# Mutating a nanobody against a YbaB/EbfC family protein

The target is a YbaB/EbfC DNA-binding family protein from Actinoplanes.

Target sequence: MSFLDDPLPDADLWVDDWQAGLEERLARTRALAGRLHALTGTGTAGGDLVVVAVDSSGSLTGLQLSEEVRRHSARWIAEQVLAASEAARVDLARQAAEVAGQGGDDETAEGRVLLAAFTDRLGGPGDAR

Starting nanobody binder, numbered sequentially along its chain: QLQLVETGGGLVKPGGSLRLSCVVSGFGASLFNLAWVRQAPGKELEWVSSIQRLSGVTYYEDSVKGRFTISTDNAKNTLYLQMSSLKPEDTAVYYCARHRGAFGLAGLDHWGQGTQVTVSS

Folding the sequences together gives this model.
């Protein structure tokens, strides 16, 4: 270390190092967010007679009803659609945890906050997480 | 009711290529995320690749990245695995599976009978 050869820029070097570290953390967080936004979830109910797909926000993007559901009441069908939708959001939350765990993103403060925000949106009211 | 049928396996020399197919039938077949897994003789099951059905995003195990390509033909409900630059360690029974996870073995809950791939000089 040649301190005497570097007397003037020490404060500037510390600021530059701090800025580089901040930029790296932001880039990791943006990368994680992008990976989470690419996820889709699926769920089933009623003995696989009802299948639901959701996007990364938990919004319904696919719904298929077997013709066999016609043997059941409309009330039963509605209940299965809701159950399949919940299963799809649970599936999506599981996938989010897997993606965040890759490379250790769930071990950083930023990654844990992002994951929690993502999964809180899916868990609905009453989830104490 | 969901059925997955793998085909396309066979004997191939190192450096060669194969394309595996998996026809997915049954109700809901067009919505599920899918994966390829494999099991070499005397080894545990190994996840190979996954695809997110609606977004088209793919994941690969590190040892196959750049050599294998997963894809779907949604009109035919068919999953593919294009394998290139095959190595003796790729020898295994390959299974097509429904995947409720993003990658890895977690979330696999339904799979086919498998197709044998043998890479040998």
């Amino acid at each position: 270390m040649s301190f005497l050869d570097d007397p003037l820029p020490d404060a500037d070097l510390w600021v530059d190092d701090w800025q580089a570290g901040l930029e790296e953390r932001l880039a990791r967080t943006r990368a994680l967010a992008g990976r989470l936004h690419a996820l889709t979830g699926t769920g089933t109910a009623g003995g696989d007679l009802v299948v639901v797909a959701v996007d990364s926000s938990g919004s319904l993007t696919g719904l298929q009803l077997s013709e066999e559901v016609r043997r059941h009441s409309a009330r039963w069908i509605a209940e299965q659609v809701l159950a399949a939708s919940e299963a799809a959001r649970v599936d999506l939350a599981r996938q989010a945890a897997e993606v965040a765990g890759q490379g250790g993103d769930d071990e950083t403060a930023e990654g844990r906050v992002l994951l929690a925000a993502f999964t809180d949106r899916l868990g609905g009211p009453g989830d104490a997480r | 009711q969901l059925q997955l049928v793998e085909t396309g396996g066979g004997l191939v020399k190192p450096g060669g290529s194969l394309r595996l197919s998996c026809v997915v039938s049954g109700f809901g077949a067009s919505l599920f995320n899918l994966a390829w897994v494999r099991q070499a003789p005397g080894k545990e099951l190994e996840w190979v690749s996954s695809i997110q059905r609606l977004s088209g995003v793919t994941y690969y195990e590190d040892s196959v990245k750049g050599r294998f390509t997963i894809s779907t033909d949604n009109a035919k409900n068919t999953l593919y695995l294009q394998m290139s630059s095959l190595k003796p360690e790729d020898t295994a029974v390959y299974y097509c599976a429904r995947h409720r996870g993003a990658f890895g073995l977690a979330g696999l809950d339904h799979w086919g009978q498998g197709t044998q791939v043998t890479v040998s000089s």

All structures and binding changes here come from computational prediction, not measurement.

## Ser30 to Asp, Gly101 to Asp

Binder Ser30 hydrogen-bonds to target Gln64, while Gly101 grazes target Asp91, Gln95 and Glu98. True or false: mutating both to Asp strengthens predicted binding.

False; predicted binding weakens, and the starting design remains the incumbent. The variant cannot be placed reliably. Asp30 may disturb the hydrogen bond, or Asp101 may crowd a tight, acidic spot.

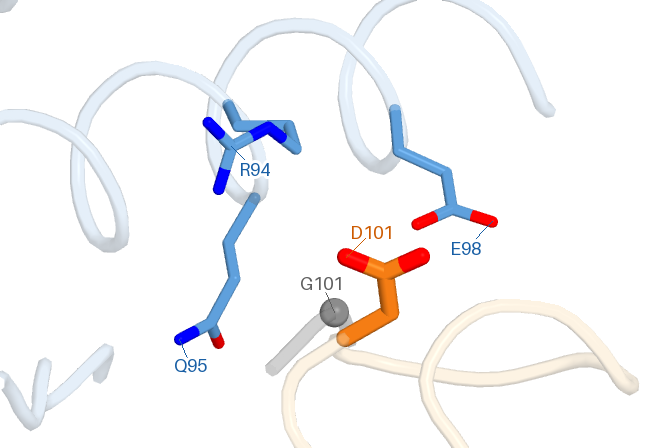
Gly101 to Asp near target Arg94, Gln95 and Glu98, with the old residue gray, the new orange and the target blue. Each close-up shows one of several predicted models, with close polar atoms joined by dashes; the text follows the consensus of the predictions, so the two can differ.

## Phe27 to Leu, Arg98 to Lys

Binder Phe27 rests against target Leu49, Val50, Val51, Gln64, Leu65 and Ser66; Arg98 has no lasting target contact. Say we introduce Leu27 and Lys98: gain, loss or no real change?

A predicted gain, making this the incumbent. Leu27 keeps all those partners except Val50, Lys98 stays off the interface, and binder Arg100 now lies near the like-charged target Arg94. Leucine may fit the largely hydrophobic patch better, but the contacts offer no clear explanation.

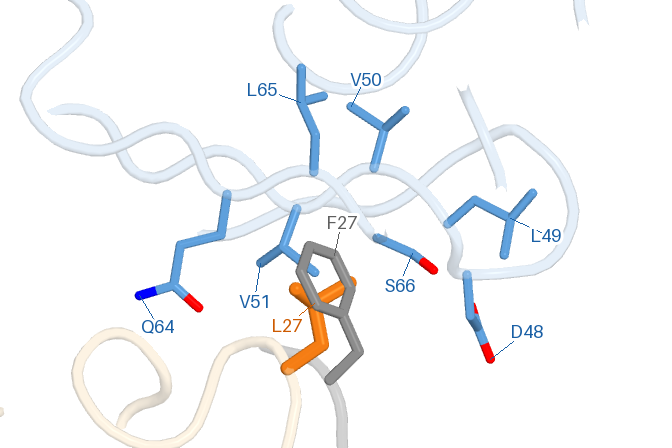
Phe27 to Leu beside target Leu49, Val51 and Gln64.

## Leu27 to Tyr, Gly28 to Thr

Binder Leu27 covers that patch, and the Gly28 backbone hydrogen-bonds to target Gln64. Do Tyr27 and Thr28 give the target a stronger partner than the incumbent?

No, a far weaker one is predicted, with no dependable bound structure. Tyrosine may be too large and polar here, or branched threonine may distort the backbone that reaches Gln64.

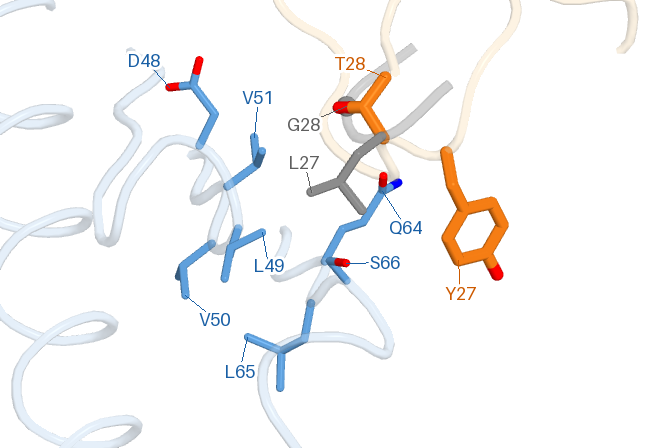
Leu27 to Tyr and Gly28 to Thr, overlaid on the earlier pose near target Leu49, Val51 and Gln64.

## Tyr59 to Pro, Ala102 to Lys

Binder Tyr59 brushes target Leu39 and Val99. Ala102 sits against target Gln95 and hydrogen-bonds through its backbone to Glu98. Would switching to the Pro59, Lys102 variant improve our binder?

No, it is a large predicted setback. The binding geometry is uncertain, but proline could disrupt the binder's strand, and lysine may not fit where alanine does.

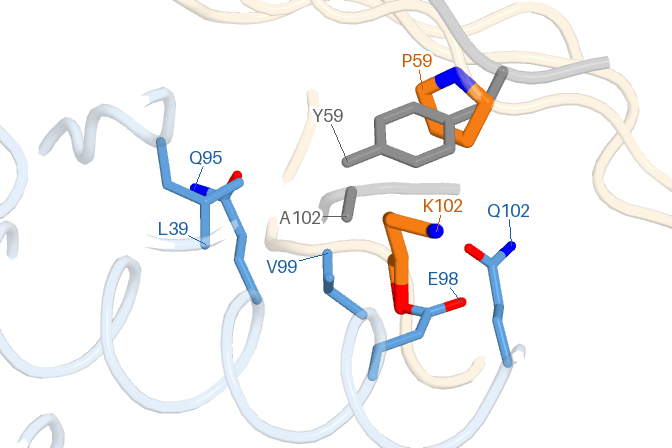
Ala102 to Lys and Tyr59 to Pro, with target Leu39, Gln95, Glu98 and Val99.

## Ser30 to Leu, Phe32 to Tyr

Binder Ser30 hydrogen-bonds to target Gln64, and Phe32 lies against target Thr42, Thr44 and Val51. Does the Leu30, Tyr32 variant show enhanced affinity?

No, predicted affinity is diminished. Tyr32 keeps the same partners and binder Leu31 adds target Leu63, but Leu30 only grazes Gln64. The lost hydrogen bond is a plausible cause, though tyrosine's hydroxyl could contribute.

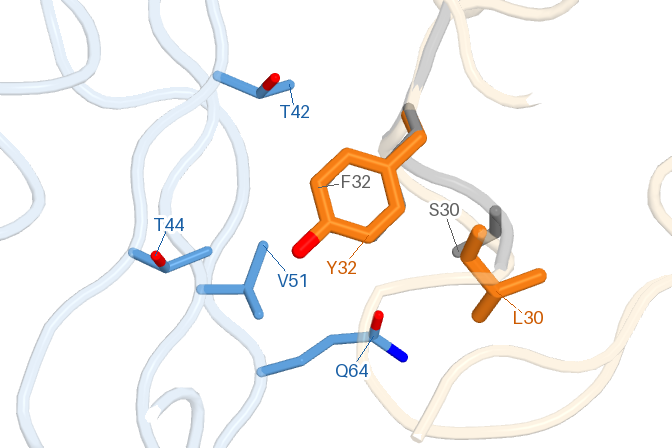
Phe32 to Tyr and Ser30 to Leu, with target Thr42, Thr44, Val51 and Gln64.

## Asn33 to His, Ser55 to Val

Binder Asn33 hydrogen-bonds to the backbone of target Thr40; Ser55 rests on target Ala38 and bonds to its backbone. True or false: the His33, Val55 variant would outperform the incumbent.

False; it is predicted to underperform badly. The binder shifts, leaving His33 just touching Thr40 and Val55 skimming target Ala53, Thr61 and Gly62. Binder Tyr59 and Phe103 pick up target Ala38 and Leu39 respectively, but Leu27 loses target Leu49, Val51 and Gln64. The original hydrogen bonds probably help hold the binder in register.

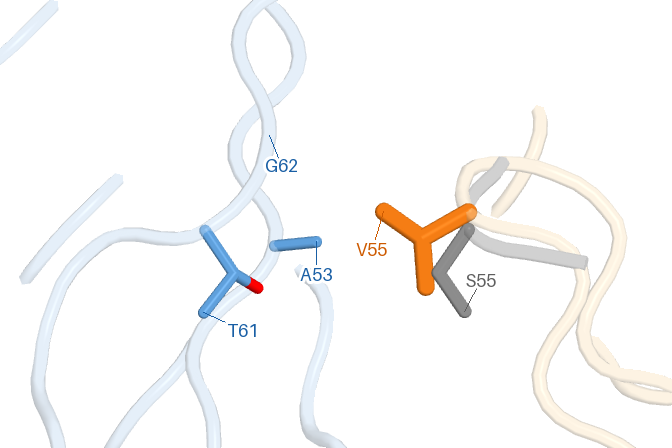
Ser55 to Val near target Ala53, Thr61 and Gly62, with the old binder overlaid on the new pose.

## Asn33 to Tyr, Ser55 to Met

Binder Asn33 and Ser55 hold the target backbone at Thr40 and Ala38. True or false: Tyr33 with Met55 strengthens binding.

False; computed binding is much weaker, and no trustworthy complex emerges. Bulkier side chains probably cannot reproduce these short polar links.

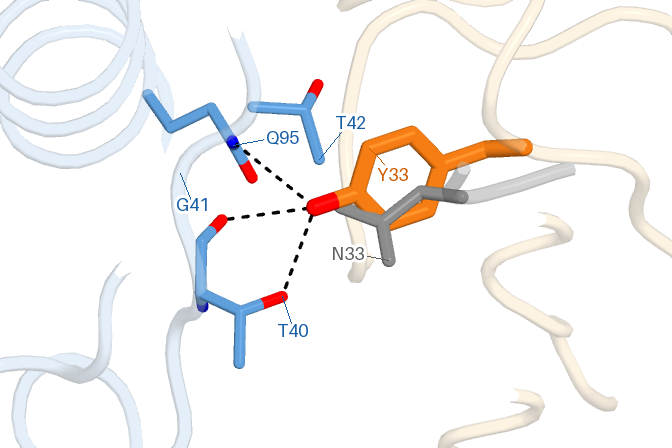
Asn33 to Tyr beside target Thr40, Gly41, Thr42 and Gln95.

## Leu27 to Phe, Gln52 to Asn

Binder Leu27 occupies the patch around target Val51. Gln52 leans on target Leu39 and hydrogen-bonds to Gln95 and the Thr40 backbone. Say we build in Phe27 and Asn52: gain, loss or no real change?

A large predicted loss, without a reliable docking arrangement. Phe27 is accommodated in the starting design, so suspicion falls on Asn52, perhaps too short to bridge its partners, although its effect is not isolated.

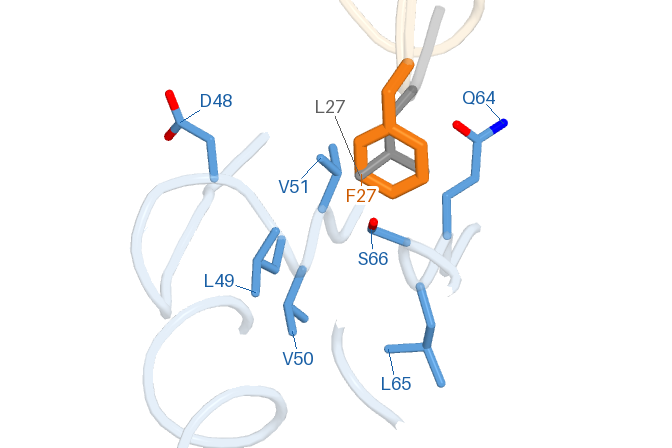
Leu27 to Phe near target Leu49, Val50 and Val51.

## Leu27 to Phe, Leu54 to Phe

Binder Leu27 sits on the same patch, and Leu54 contacts target Thr40. Does Phe at both positions give the target a stronger partner?

No, a weaker one is expected. Phe27 regains target Val50, while Phe54 makes no consistent contact. Either ring may fit less comfortably than leucine.

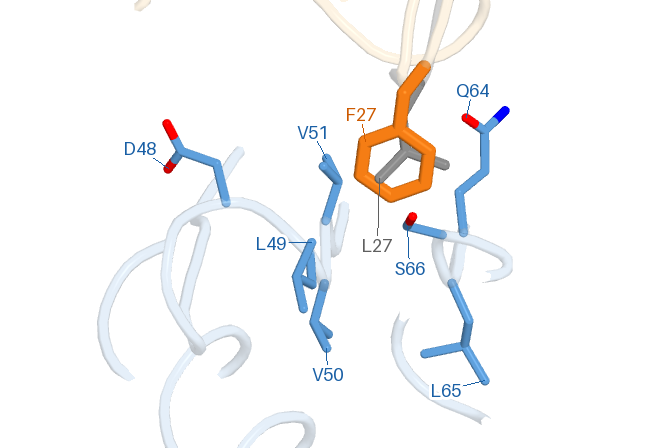
Leu27 to Phe among target Val50, Gln64, Leu65 and Ser66.

## Ser30 to Arg, Gly101 to Lys

Binder Ser30 bonds to target Gln64, and Gly101 lies near target Glu98. Would replacing the incumbent with the Arg30, Lys101 variant be an improvement?

No, the prediction is a major setback, with the binder's placement unresolved. Both charges have now fared poorly at this pair of positions, suggesting that size or the serine's hydrogen bond matters more than charge sign.

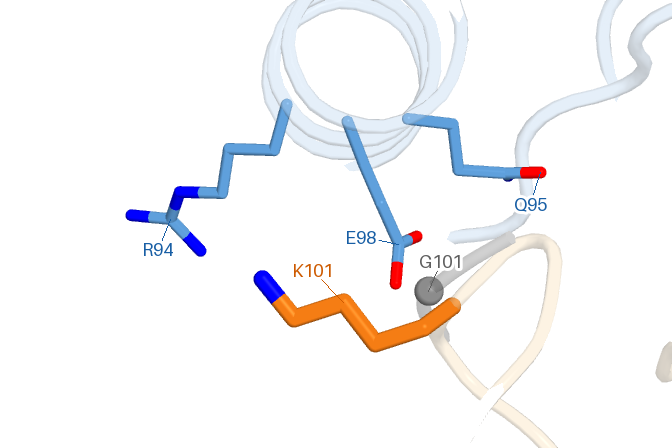
Gly101 to Lys near target Arg94, Gln95 and Glu98.

## Leu54 to Val, Arg100 to Ser

Binder Leu54 rests on target Thr40, and Arg100 sits close to target Arg94. Does the Val54, Ser100 variant show enhanced affinity?

Yes, modelled affinity rises, and this becomes the incumbent. Val54 touches Thr40 lightly, while the Ser100 backbone hydrogen-bonds to Arg94. Relief of repulsion between positive charges is a likely reason, though valine may also help.

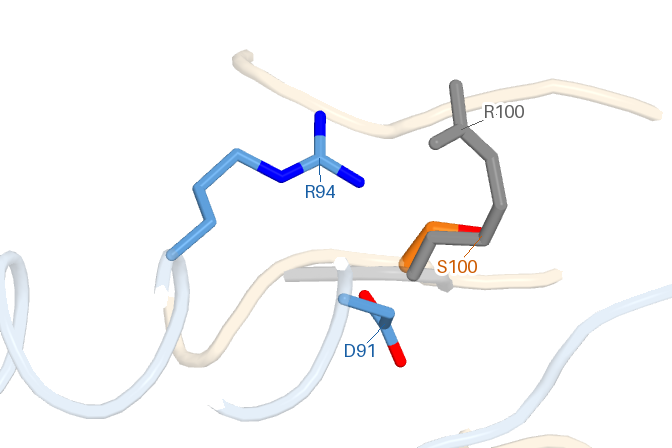
Arg100 to Ser beside target Asp91 and Arg94.

## His99 to Arg, Ala106 to Tyr

Binder His99 has no regular target partner, and Ala106 just reaches target Glu98. True or false: the Arg99, Tyr106 variant would outperform the incumbent.

True, it is predicted to do so, and both mutations carry forward. Arg99 brushes target Thr42, and Tyr106 lies against target Arg94. Binder Gly101 gains a backbone hydrogen bond to target Asp91 as Ser100 loses its bond to Arg94. Aromatic rings pair well with arginine, which may explain part of the gain.

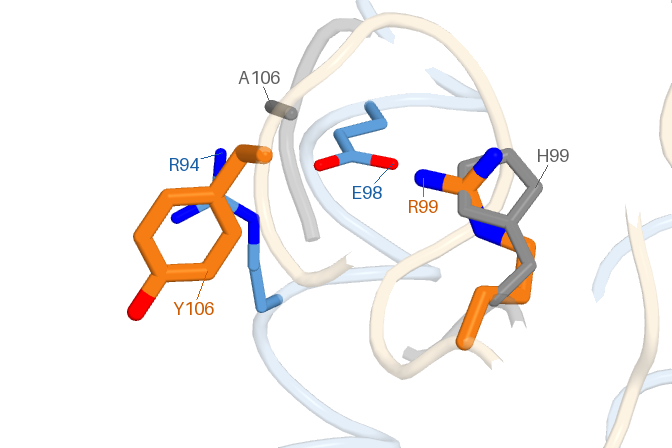
Ala106 to Tyr and His99 to Arg, with target Arg94 and Glu98.

## Leu31 to Met, Gly101 to Phe

Binder Leu31 nestles among target Val51, Ala53, Gly62 and Gln64, while Gly101 bonds to target Asp91. True or false: Met31 with Phe101 strengthens binding.

False; predicted binding falls sharply. Met31 adds target Val52, but Phe101 loses the Asp91 bond and only skims target Glu98. Binder Ala102 loses target Gln95 and Glu98, and Phe103 also loses Glu98. Bulk at 101 probably pries the loop off the target helix.

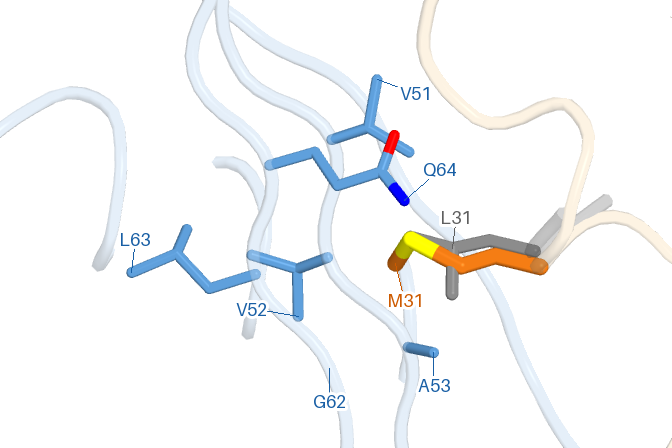
Leu31 to Met among target Val51, Val52, Ala53, Gly62 and Gln64.

## Ser30 to Asn, Gly101 to Ile

Binder Ser30 and Gly101 hydrogen-bond to target Gln64 and Asp91 respectively. Say we install Asn30 and Ile101: gain, loss or no real change?

A large computed loss. Asn30 preserves its bond, and Ile101 trades Asp91 for contact with target Glu98. Binder Leu31 loses target Val51, and Ala102 again loses Gln95 and Glu98. The repeated disruption suggests that position 101 has little room for a side chain.

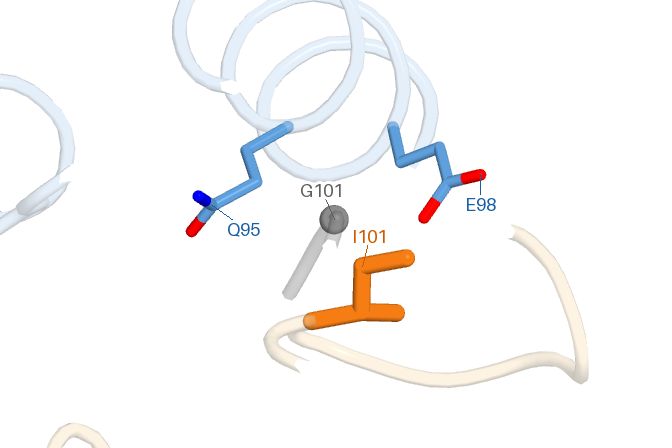
Gly101 to Ile near target Gln95 and Glu98, with the old binder overlaid on the new pose.

## Gly28 to Asp, Tyr106 to Thr

Binder Gly28 bonds through its backbone to target Gln64, and Tyr106 leans on target Arg94. Do Asp28 and Thr106 make a stronger partner?

No, a much weaker one is predicted, and its contacts cannot be assigned reliably. Losing glycine's flexibility, the aromatic contact or both could be responsible.

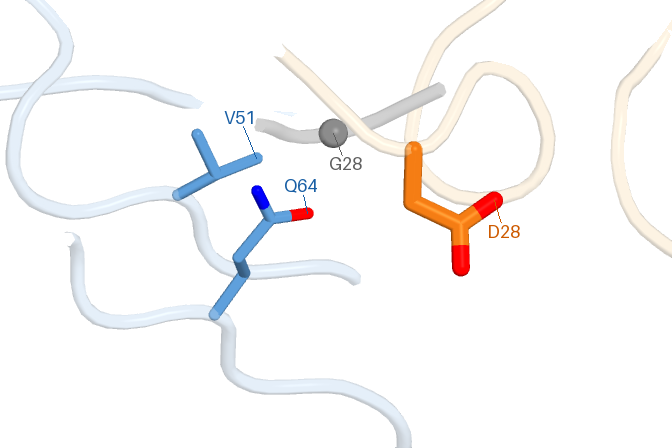
Gly28 to Asp beside target Val51 and Gln64.

## What this target wants from a binder

The best design carries Phe27 to Leu, Leu54 to Val, Arg98 to Lys, His99 to Arg, Arg100 to Ser and Ala106 to Tyr. It is predicted to bind far better than the start, with a confidently modelled interface.

Final sequence: QLQLVETGGGLVKPGGSLRLSCVVSGLGASLFNLAWVRQAPGKELEWVSSIQRVSGVTYYEDSVKGRFTISTDNAKNTLYLQMSSLKPEDTAVYYCAKRSGAFGLYGLDHWGQGTQVTVSS

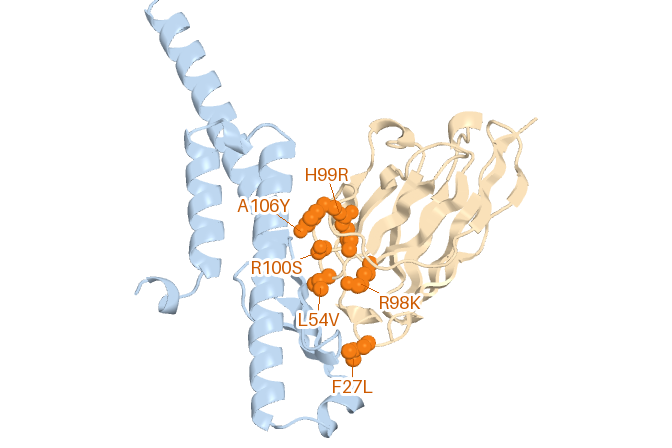
The final complex, with the target pale blue, the binder pale orange and mutated side chains as orange spheres.

Because mutations come in pairs, individual preferences are inferences. On the target's strands, the predictions favor hydrophobic binder residues Leu27, Leu31 and Phe32 around target Val51, with Gly28 and Ser30 hydrogen-bonding to target Gln64. Binder Asn33, Gln52 and Ser55 supply polar groups of suitable reach for the target backbone at Thr40 and Ala38, beside a compact Val54.

Along the target helix, the predictions favor a small, neutral binder residue at 100, followed by Gly101 and Ala102. Aromatic binder residues complete this face: Tyr59 on target Val99, Phe103 on target Glu98, Val99 and Gln102, and Tyr106 on target Arg94. The predictions discourage replacing binder Gly28 or Gly101, enlarging positions 30, 33, 55 or 102, shortening Gln52, and placing positive charge beside target Arg94.